Variants of an antibody Fv against an Algoriphagus viral A-type inclusion protein

The target was the viral A-type inclusion protein from Algoriphagus, or possibly one domain of it: MKRTILYLILASFTLLYACGPSGPSENEILRAEVIAVHDEVMPKMGQLKSLERKALEKAKELQSQEVVDSVAVEKYKALAYDLNHAHEAMFEWMHQYEQLDEGKSEEELEEYLDTQMILVSEVNVEMKTALTKADDLLK

The starting Fv, numbered sequentially along each chain, was: VH: EVTLKESGPALVKPTQTLTLTCTFSGFSPSSILLGDGWIRQPPGKALEWLANIFKNDIKLYNPSLKNRLTISKDTSKNQVVLTMTNMDPVDTATYYCARFDLPAFDVWGQGTMVTVSS VL: DIQMTQSPSSLSASVGDRVTITCLASEDIRIWLAWYQQKPGKAPKLLIYAASSLESGVPSRFSGSGSGTDYTLTISSLQPEDFATYYCQQSLVKTVTFGGGTKVEIK

Predicted starting complex, target first:
């Protein structure tokens, strides 16, 4: 009896969403997934800049020694470049990402979001790769 | 640890449709299968990418073969299926399935040789 | 379509040699370049991803470099087990393209 009443209440909510504003469409779900990939790594943007500065400071320190280990200098410069490139990649993704879909069919919107999913996932991988390199080299 | 195995016919006649199945087993707890792809290699020749399918059902096809290819998945069976229509002797190759963990194919099947001949 | 031009198509080398293989992309692929090793009768094996990141378990004598359109795989001191064919691969956004391969043979 109580479980039957609960199912009727849940069905009422489902009917309201199905008749009026529907529940999340496939494209709304995909958009949320795109944003979730972004949100996973977005808090690390400041860390990318902080570690870039540390890498550049390390390279400058090594360059100023009487005997310069040029291989080590270039290693830290390359790390700084990777950290900055990852930061810029996220920034560029956010600038090109469109939150409004006016004028797109459902098929056009799906294709757009599929592309955005790949693009934001590439940024996510680049950021994680650069942070892992920094963890290894700046410990 | 993830392993992949290709299955399908070893011999196909010209004009027939090839259907290949990739069955994967094992799964890293820290990794979700981001995509699965198909790559072929004619004897003595370079690798050629055919298609990818991702966990969220995004599908990518080699543009030169797009009209002949269909990729799909059956998550209940841990399988990815490639269909290639209108087979020709030039399509004779070893066909590999591989996991696409962005940005590269990190786990490969052993491959299956498909011969297209009368 | 992005074309990948790999050179040389083959080379002969001795154990201990430094080996360099190049890939040229027809357009900017940023850093989305991978390198694979393939031995006869075997599936390819991933060596390098994202231009310069070494795959787990790959010896440190392998290194990758480059960005934009020009990419290089270097084997700092060639070993007997390194005689194989090497492929580059781009994966910018919607397509994947392999290079033509470089066969590394015993001199």
């Amino acid at each position: 009896m109580k479980r039957t009443i609960l199912y009727l209440i849940l069905a009422s909510f489902t009917l309201l969403y199905a008749c009026g504003p529907s529940g999340p469409s496939e494209n709304e779900i995909l958009r949320a997934e795109v944003i979730a990939v972004h949100d996973e790594v977005m808090p690390k943007m400041g860390q990318l800049k902080s570690l870039e500065r540390k890498a550049l400071e390390k390279a400058k320190e090594l360059q100023s020694q009487e005997v310069v280990d040029s291989v080590a200098v270039e290693k830290y410069k390359a790390l700084a470049y990777d950290l900055n490139h990852a930061h810029e990649a996220m920034f560029e993704w956010m600038h090109q990402y469109e939150q409004l879909d006016e004028g797109k069919s459902e098929e056009e919107l799906e294709e757009y979001l599929d592309t955005q999913m790949i693009l934001v996932s590439e940024v996510n991988v680049e950021m994680k790769t650069a942070l892992t390199k920094a963890d290894d080299l700046l410990k | 640890e993830v392993t992949l195995k290709e299955s399908g016919p070893a011999l196909v006649k010209p004009t027939q449709t090839l259907t290949l199945t990739c069955t994967f087993s094992g799964f890293s707890p820290s990794s979700i299968l981001l995509g699965d792809g198909w790559i072929r290699q004619p004897p003595g020749k370079a690798l050629e990418w055919l298609a990818n399918i991702f966990k969220n059902d995004i599908k990518l096809y080699n543009p030169s073969l797009k009209n002949r290819l269909t990729i799909s998945k059956d998550t209940s069976k841990n399988q990815v299926v490639l269909t290639m229509t209108n087979m020709d002797p030039v399509d004779t190759a070893t066909y590999y399935c591989a996991r696409f963990d962005l940005p590269a194919f990190d786990v490969w099947g052993q491959g299956t040789m498909v011969t297209v001949s009368s | 379509d992005i074309q990948m031009t790999q050179s040389p198509s083959s080379l002969s080398a001795s154990v201990g040699d430094r080996v360099t293989i190049t890939c040229l992309a027809s357009e900017d692929i940023r850093i989305w370049l991978a390198w694979y090793q393939q031995k006869p009768g075997k599936a390819p094996k991933l060596l390098i991803y994202a231009a310069s990141s070494l795959e787990s378990g790959v010896p440190s004598r392998f290194s990758g470099s480059g960005s934009g359109t020009d990419y290089t795989l270097t084997i700092s001191s060639l070993q007997p087990e390194d005689f194989a064919t090497y492929y580059c691969q781009q994966s910018l956004v919607k397509t994947v393209t392999f290079g033509g391969g470089t066969k590394v043979e015993i001199k």

Every statement about binding here traces back to a prediction, with structures and outcomes alike computed rather than measured.

The first variant carried VL S52Q, in CDR-L2, where the serine only grazed target Lys133. Predicted binding by this variant trailed far behind that of the starting design, which remained the template. The Fv could not be placed reliably on the target, so there were no new contacts to read. A longer side chain may have been hard to accommodate at this edge, but the serine's faint contact did not explain so large a loss.

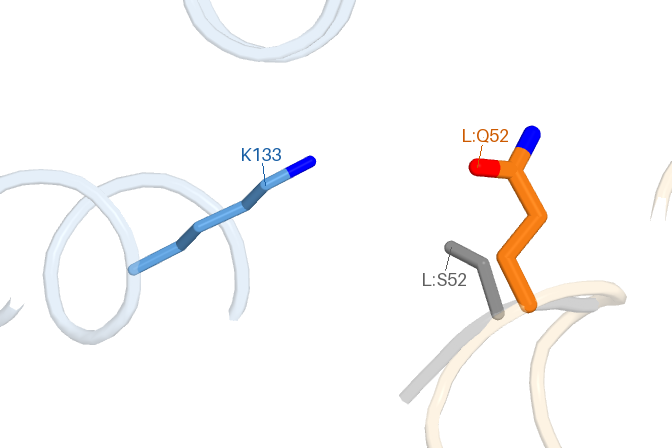
VL S52Q beside target Lys133, with the old side chain in gray, the new one in orange and the target in blue. Only one of the repeated predictions is pictured each time, with dashes for its possible hydrogen bonds; the text counts only contacts that most of the models share.

The next variant combined VH L102W with VL S52D + S53F. VH Leu102, in CDR-H3, lay against target Ser121, Glu122 and Val125, while VL Ser52 and Ser53 brushed target Lys133 and Thr129, respectively. Applied to this binder, the set was predicted to be strongly detrimental to binding, and it gave no dependable model of the complex. An indole could have crowded the helix surface that the leucine fitted, although either light-chain change might also have been responsible.

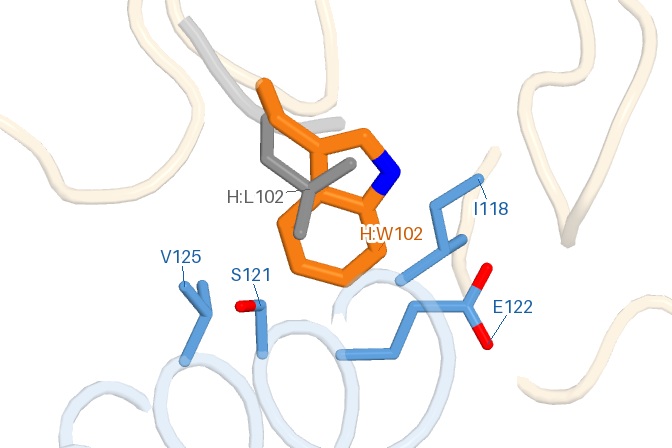
VH L102W with target Ile118, Ser121, Glu122 and Val125.

VH I58L altered a CDR-H2 residue that rested on target Asp114 and Met117. In the prediction, it disfavored complex formation by a wide margin, leaving the binding mode unresolved. Leucine has the size and much the same hydrophobicity as isoleucine but branches one carbon farther from the backbone, so the result suggested that shape mattered here.

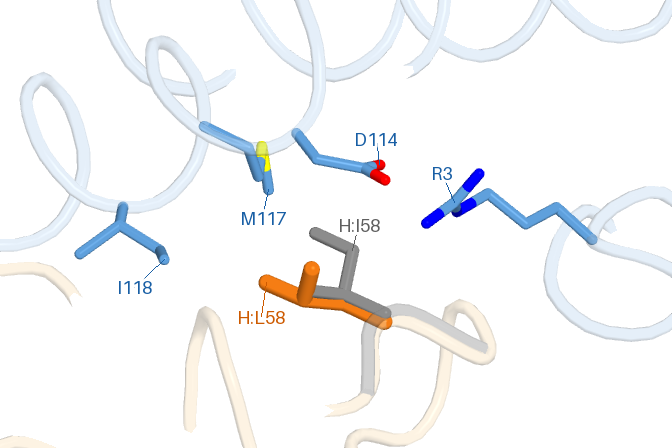
VH I58L with target Asp114, Met117 and Ile118.

VH I58N + L102R then came together with VL S53K. These replaced the isoleucine on target Asp114 and Met117, the leucine on target Ser121, Glu122 and Val125, and the serine at the edge of target Thr129. Computed against the template, the outcome was strongly negative for binding, and no trustworthy arrangement of the complex emerged. Trading aliphatic side chains for polar ones plausibly cost more in packing than the target's nearby acidic groups could repay, but the individual changes could not be judged separately.

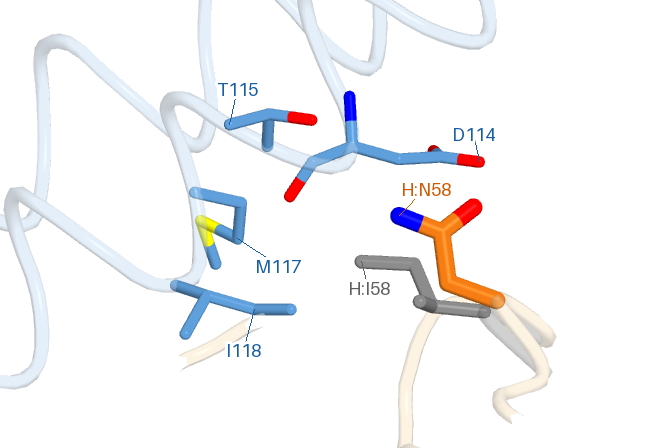
VH I58N, laid onto the template's pose, with target Asp114, Thr115, Met117 and Ile118.

VH I58D, on its own, put a carboxylate where the isoleucine had met target Asp114 and Met117. Versus the template, it was predicted to bind worse. Its contacts could not be assigned, though repulsion from target Asp114 and lost packing on the methionine were reasonable guesses. Neither explained why the penalty was smaller than with leucine.

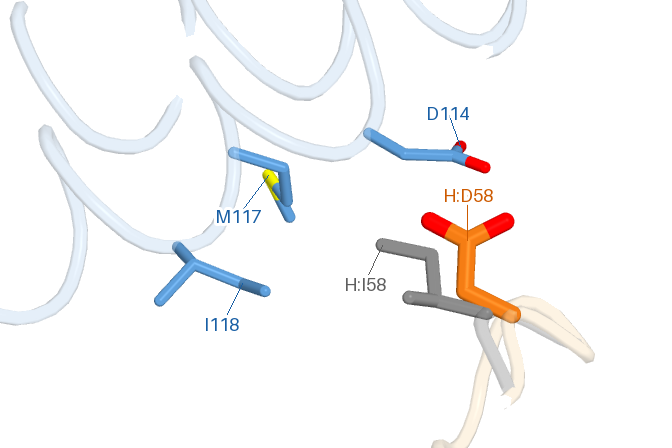
VH I58D, superposed on the template's pose, with target Asp114, Met117 and Ile118.

In CDR-L3, VL V93G removed a side chain that touched target Leu119, at a residue whose backbone hydrogen-bonded to target Glu122. Predicted binding by the V93G variant surpassed that of the template, and the change was carried forward. The glycine gave up the contact with Leu119 but kept the hydrogen bond. The useful part of this residue therefore seemed to be its main chain, which may have settled against the helix more easily without a branched side chain.

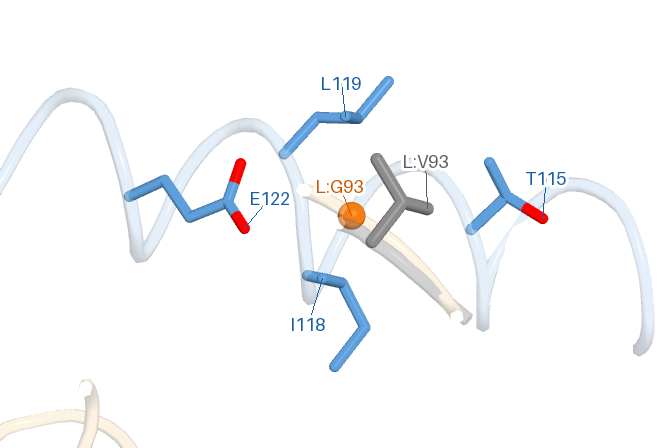
VL V93G with target Thr115, Ile118, Leu119 and Glu122.

On the new template, VH L60F enlarged a CDR-H2 leucine that made only glancing contact with target Ile118. The change was predicted to be very detrimental to binding, and the Fv no longer took up a well-defined position. A light contact evidently did not guarantee spare room, and the rigid ring may have clashed with the helix or with neighboring binder residues.

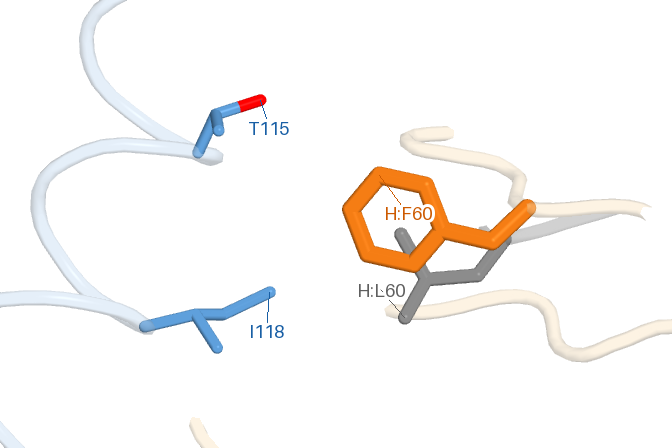
VH L60F with target Thr115 and Ile118.

VH L33Y changed a CDR-H1 leucine seated against target Ile118 and Ser121. Modelling indicated that it heavily disfavored complex formation. With no reliable structure to inspect, the simplest inference was that a long, flat phenol could not fit the space the leucine had occupied.

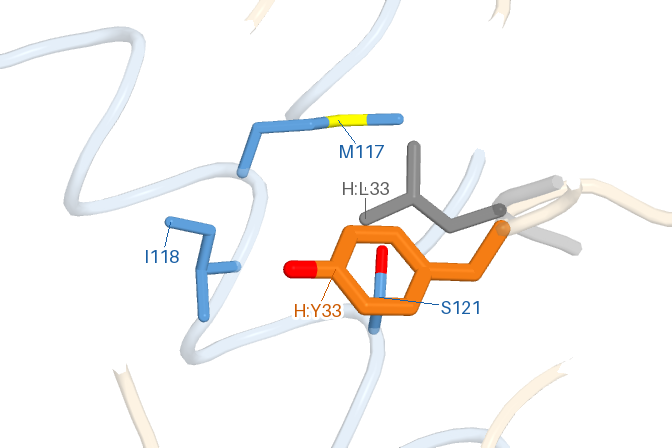
VH L33Y with target Met117, Ile118 and Ser121.

VH L33V put a smaller aliphatic residue at the same site, over target Ile118 and Ser121. The computed outcome against the template was strongly negative, and the placement of the Fv was uncertain. Valine may have fallen short of the helix, or its beta branch may have disturbed the loop. Taken with the tyrosine, it pointed to a position tuned to leucine's size and shape.

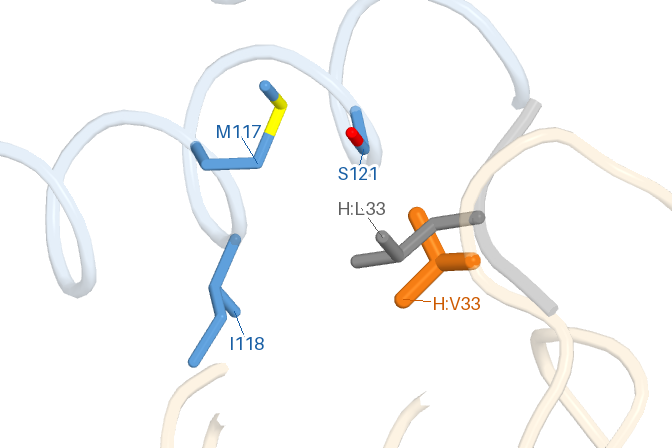
VH L33V with target Met117, Ile118 and Ser121.

Another variant joined VH I32S + I58R with VL W32F. In the template, VH Ile32 touched target Val37 and Asn124, VH Ile58 lay on target Asp114 and Met117, and VL Trp32 covered target Glu122, Val125 and Glu126. Versus the template, this variant was predicted to bind better, and it became the template with all three changes.

VH Ser32 now only skimmed target Val37, VH Arg58 kept the isoleucine's partners, and VL Phe32 held target Glu122 and Val125 but not Glu126. Around them, VH Leu33 exchanged target Ile118 for Val37, VL Ile31 reached target Thr129, and VL Leu92 met target Glu122. VL Arg30 lost its contact with target His85, and VL Lys94 its hydrogen bond to target Thr115. The smaller residues in CDR-H1 and CDR-L1 may have let the loops reseat, but no single change could be given the credit.

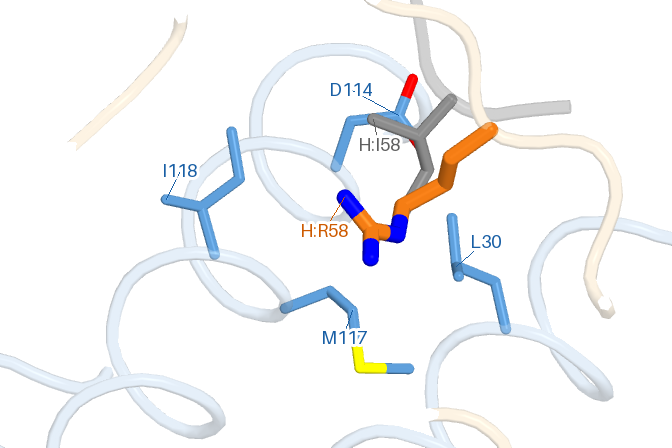
VH I58R with target Leu30, Asp114, Met117 and Ile118.

VL F32Q replaced the newly introduced ring, which lay on target Glu122 and Val125, with an amide. Predicted binding by this variant fell far short of the template's, and no convincing complex formed in the model. Since both tryptophan and phenylalanine had supported an interface, the site probably needed a broad nonpolar face over the valine and the glutamate's methylenes.

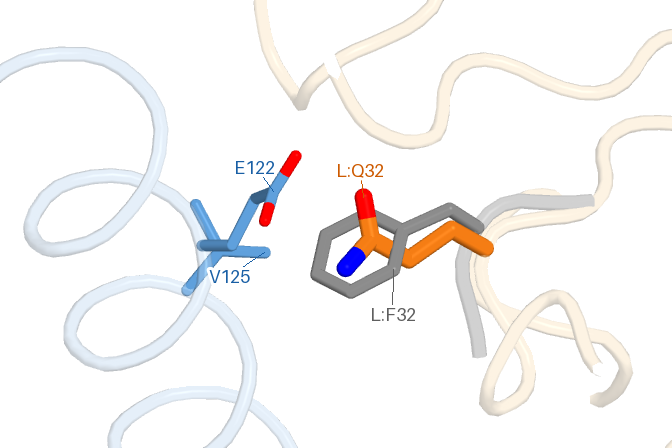
VL F32Q, laid onto the template's pose, with target Glu122 and Val125.

VH R58I returned isoleucine to the position where arginine was leaning on target Asp114 and Met117. Applied to this binder, it was predicted to be beneficial, and it was kept. The isoleucine touched the same residues, while VH Leu60 closed onto target Ile118 and VL Lys94 both packed against and hydrogen-bonded to target Thr115. VH Leu33 left target Val37, and hydrogen bonds were lost between VH Asn56 and target Glu33 and between VL Ser52 and target Lys133. Closer seating on the main helix apparently outweighed those peripheral contacts. The result also implied that the earlier gain had come from VH I32S, VL W32F or both, in spite of the arginine.

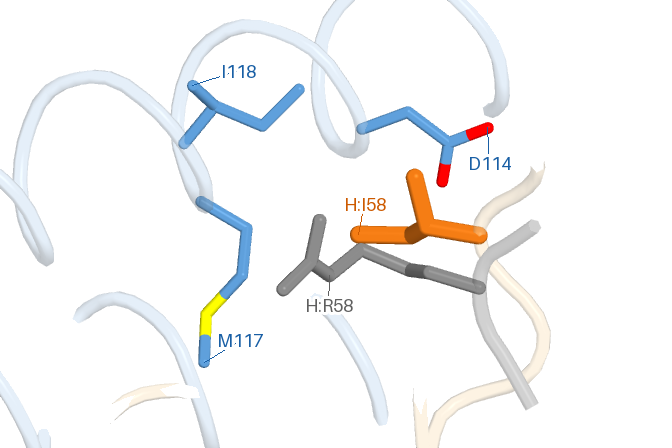
VH R58I with target Asp114, Met117 and Ile118.

VL S53E lengthened and charged a CDR-L2 serine that just reached target Thr129. By the prediction, it left complex formation essentially unaffected, so the template kept its serine. The glutamate did make fuller contact with Thr129. At the rim of the site, that contact was perhaps worth little, or was offset by the cost of restraining a flexible, charged side chain.

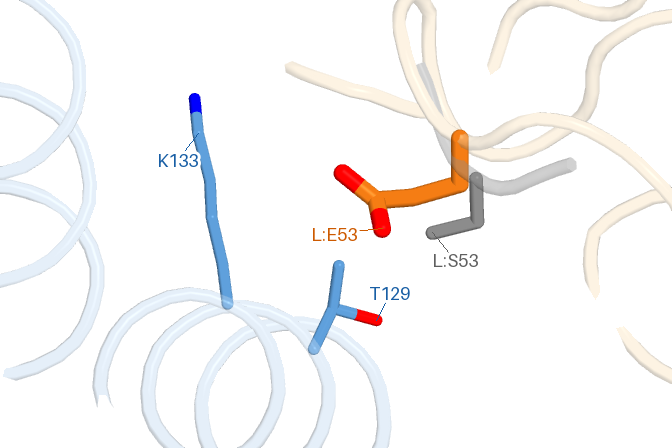
VL S53E with target Thr129 and Lys133.

VH I58K introduced an amine where the isoleucine sat against target Asp114 and Met117. Computed against the template, the outcome was sharply negative for binding. The lysine still touched Asp114 and formed a salt bridge to it, but lost Met117. VL Ser52 regained its hydrogen bond to target Lys133, while packing was lost between VH Leu60 and target Ile118, VL Ile31 and target Val125, and VL Lys94 and target Thr115. An ion pair was apparently poor compensation for looser packing along the helix. Arginine, which had retained Met117, seemed better tolerated.

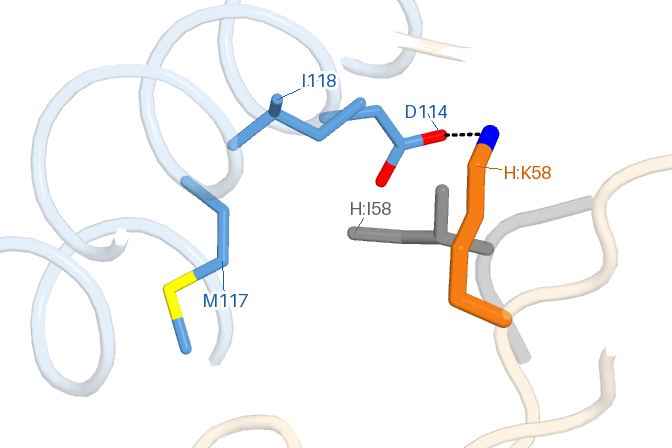
VH I58K with target Asp114, Met117 and Ile118.

VH G35R was combined with VL R30Y + S52I. Neither VH Gly35 nor VL Ser52 had a persistent target contact in this template, whereas VL Arg30 lay against target His85 and formed salt bridges to target Glu122 and Glu126. Versus the template, the variant was predicted to bind far worse. The Fv shifted on the target, and VL Tyr30 hydrogen-bonded to target Asp82 and touched His85 and Glu126, with the salt bridges gone. VH Arg35 found no lasting partner, VL Ile52 only brushed target Lys133, and VL Ile31 lost target Val125. Loss of the charge pairing was a likely contributor, although the other changes could also have moved the loops.

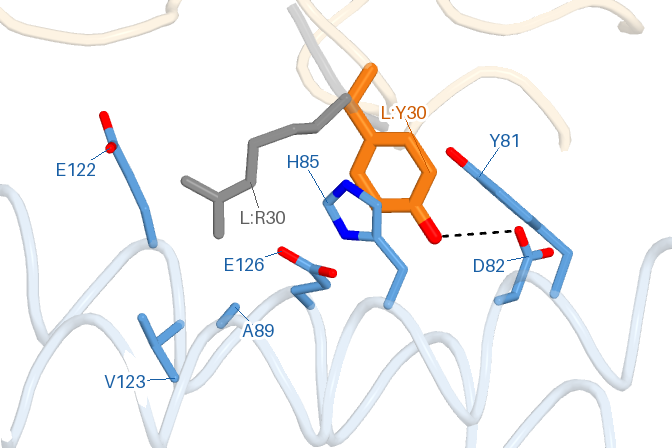
VL R30Y with target Asp82, His85, Glu122 and Glu126 among the surrounding residues.

The best design overall was the one obtained with VH R58I, which differed from the start by VH I32S and VL W32F + V93G. It was predicted to bind far better than the start, with a confidently modelled interface, and its sequence was: VH: EVTLKESGPALVKPTQTLTLTCTFSGFSPSSSLLGDGWIRQPPGKALEWLANIFKNDIKLYNPSLKNRLTISKDTSKNQVVLTMTNMDPVDTATYYCARFDLPAFDVWGQGTMVTVSS VL: DIQMTQSPSSLSASVGDRVTITCLASEDIRIFLAWYQQKPGKAPKLLIYAASSLESGVPSRFSGSGSGTDYTLTISSLQPEDFATYYCQQSLGKTVTFGGGTKVEIK

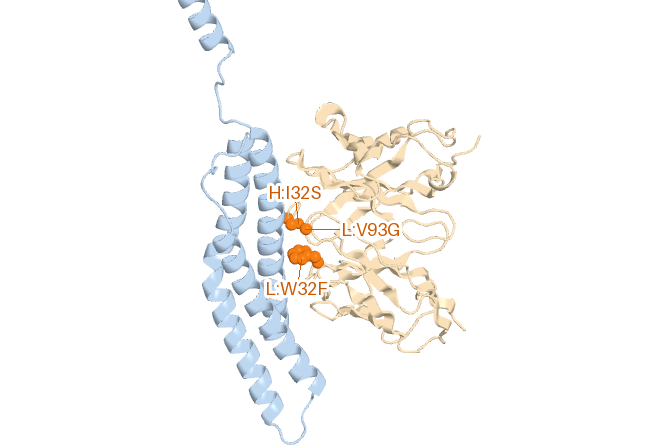
The whole final complex, with the target in pale blue, the binder in pale orange and the side chains that differ from the start as orange spheres.

Taken together, the predictions favored closely fitted nonpolar side chains along the target's helical stretch from Asp114 to Thr129. In VH, that meant Ile58 on target Asp114 and Met117, Leu60 on target Ile118, Leu33 on target Ser121, and Leu102 on target Ser121, Glu122 and Val125, though Leu102 was only ever changed in combination. In VL, they favored an aromatic ring at position 32 over target Glu122 and Val125, and glycine at position 93 with its backbone bonded to target Glu122. VL Arg30 paired with target Glu122 and Glu126, VL Ile31 covered target Val125, Glu126 and Thr129, and VL Lys94 engaged target Thr115 and Ile118, although none of these binder residues was tested alone.

The predictions argued against the aromatic replacements tried at VH 33 and 60, valine at VH 33, and glutamine at VL 32 or 52. They also disfavored giving up isoleucine at VH 58, even for its isomer or for a salt bridge. On this target, preserving the fit along the helix appeared to count for more than adding bulk or polar contacts around it.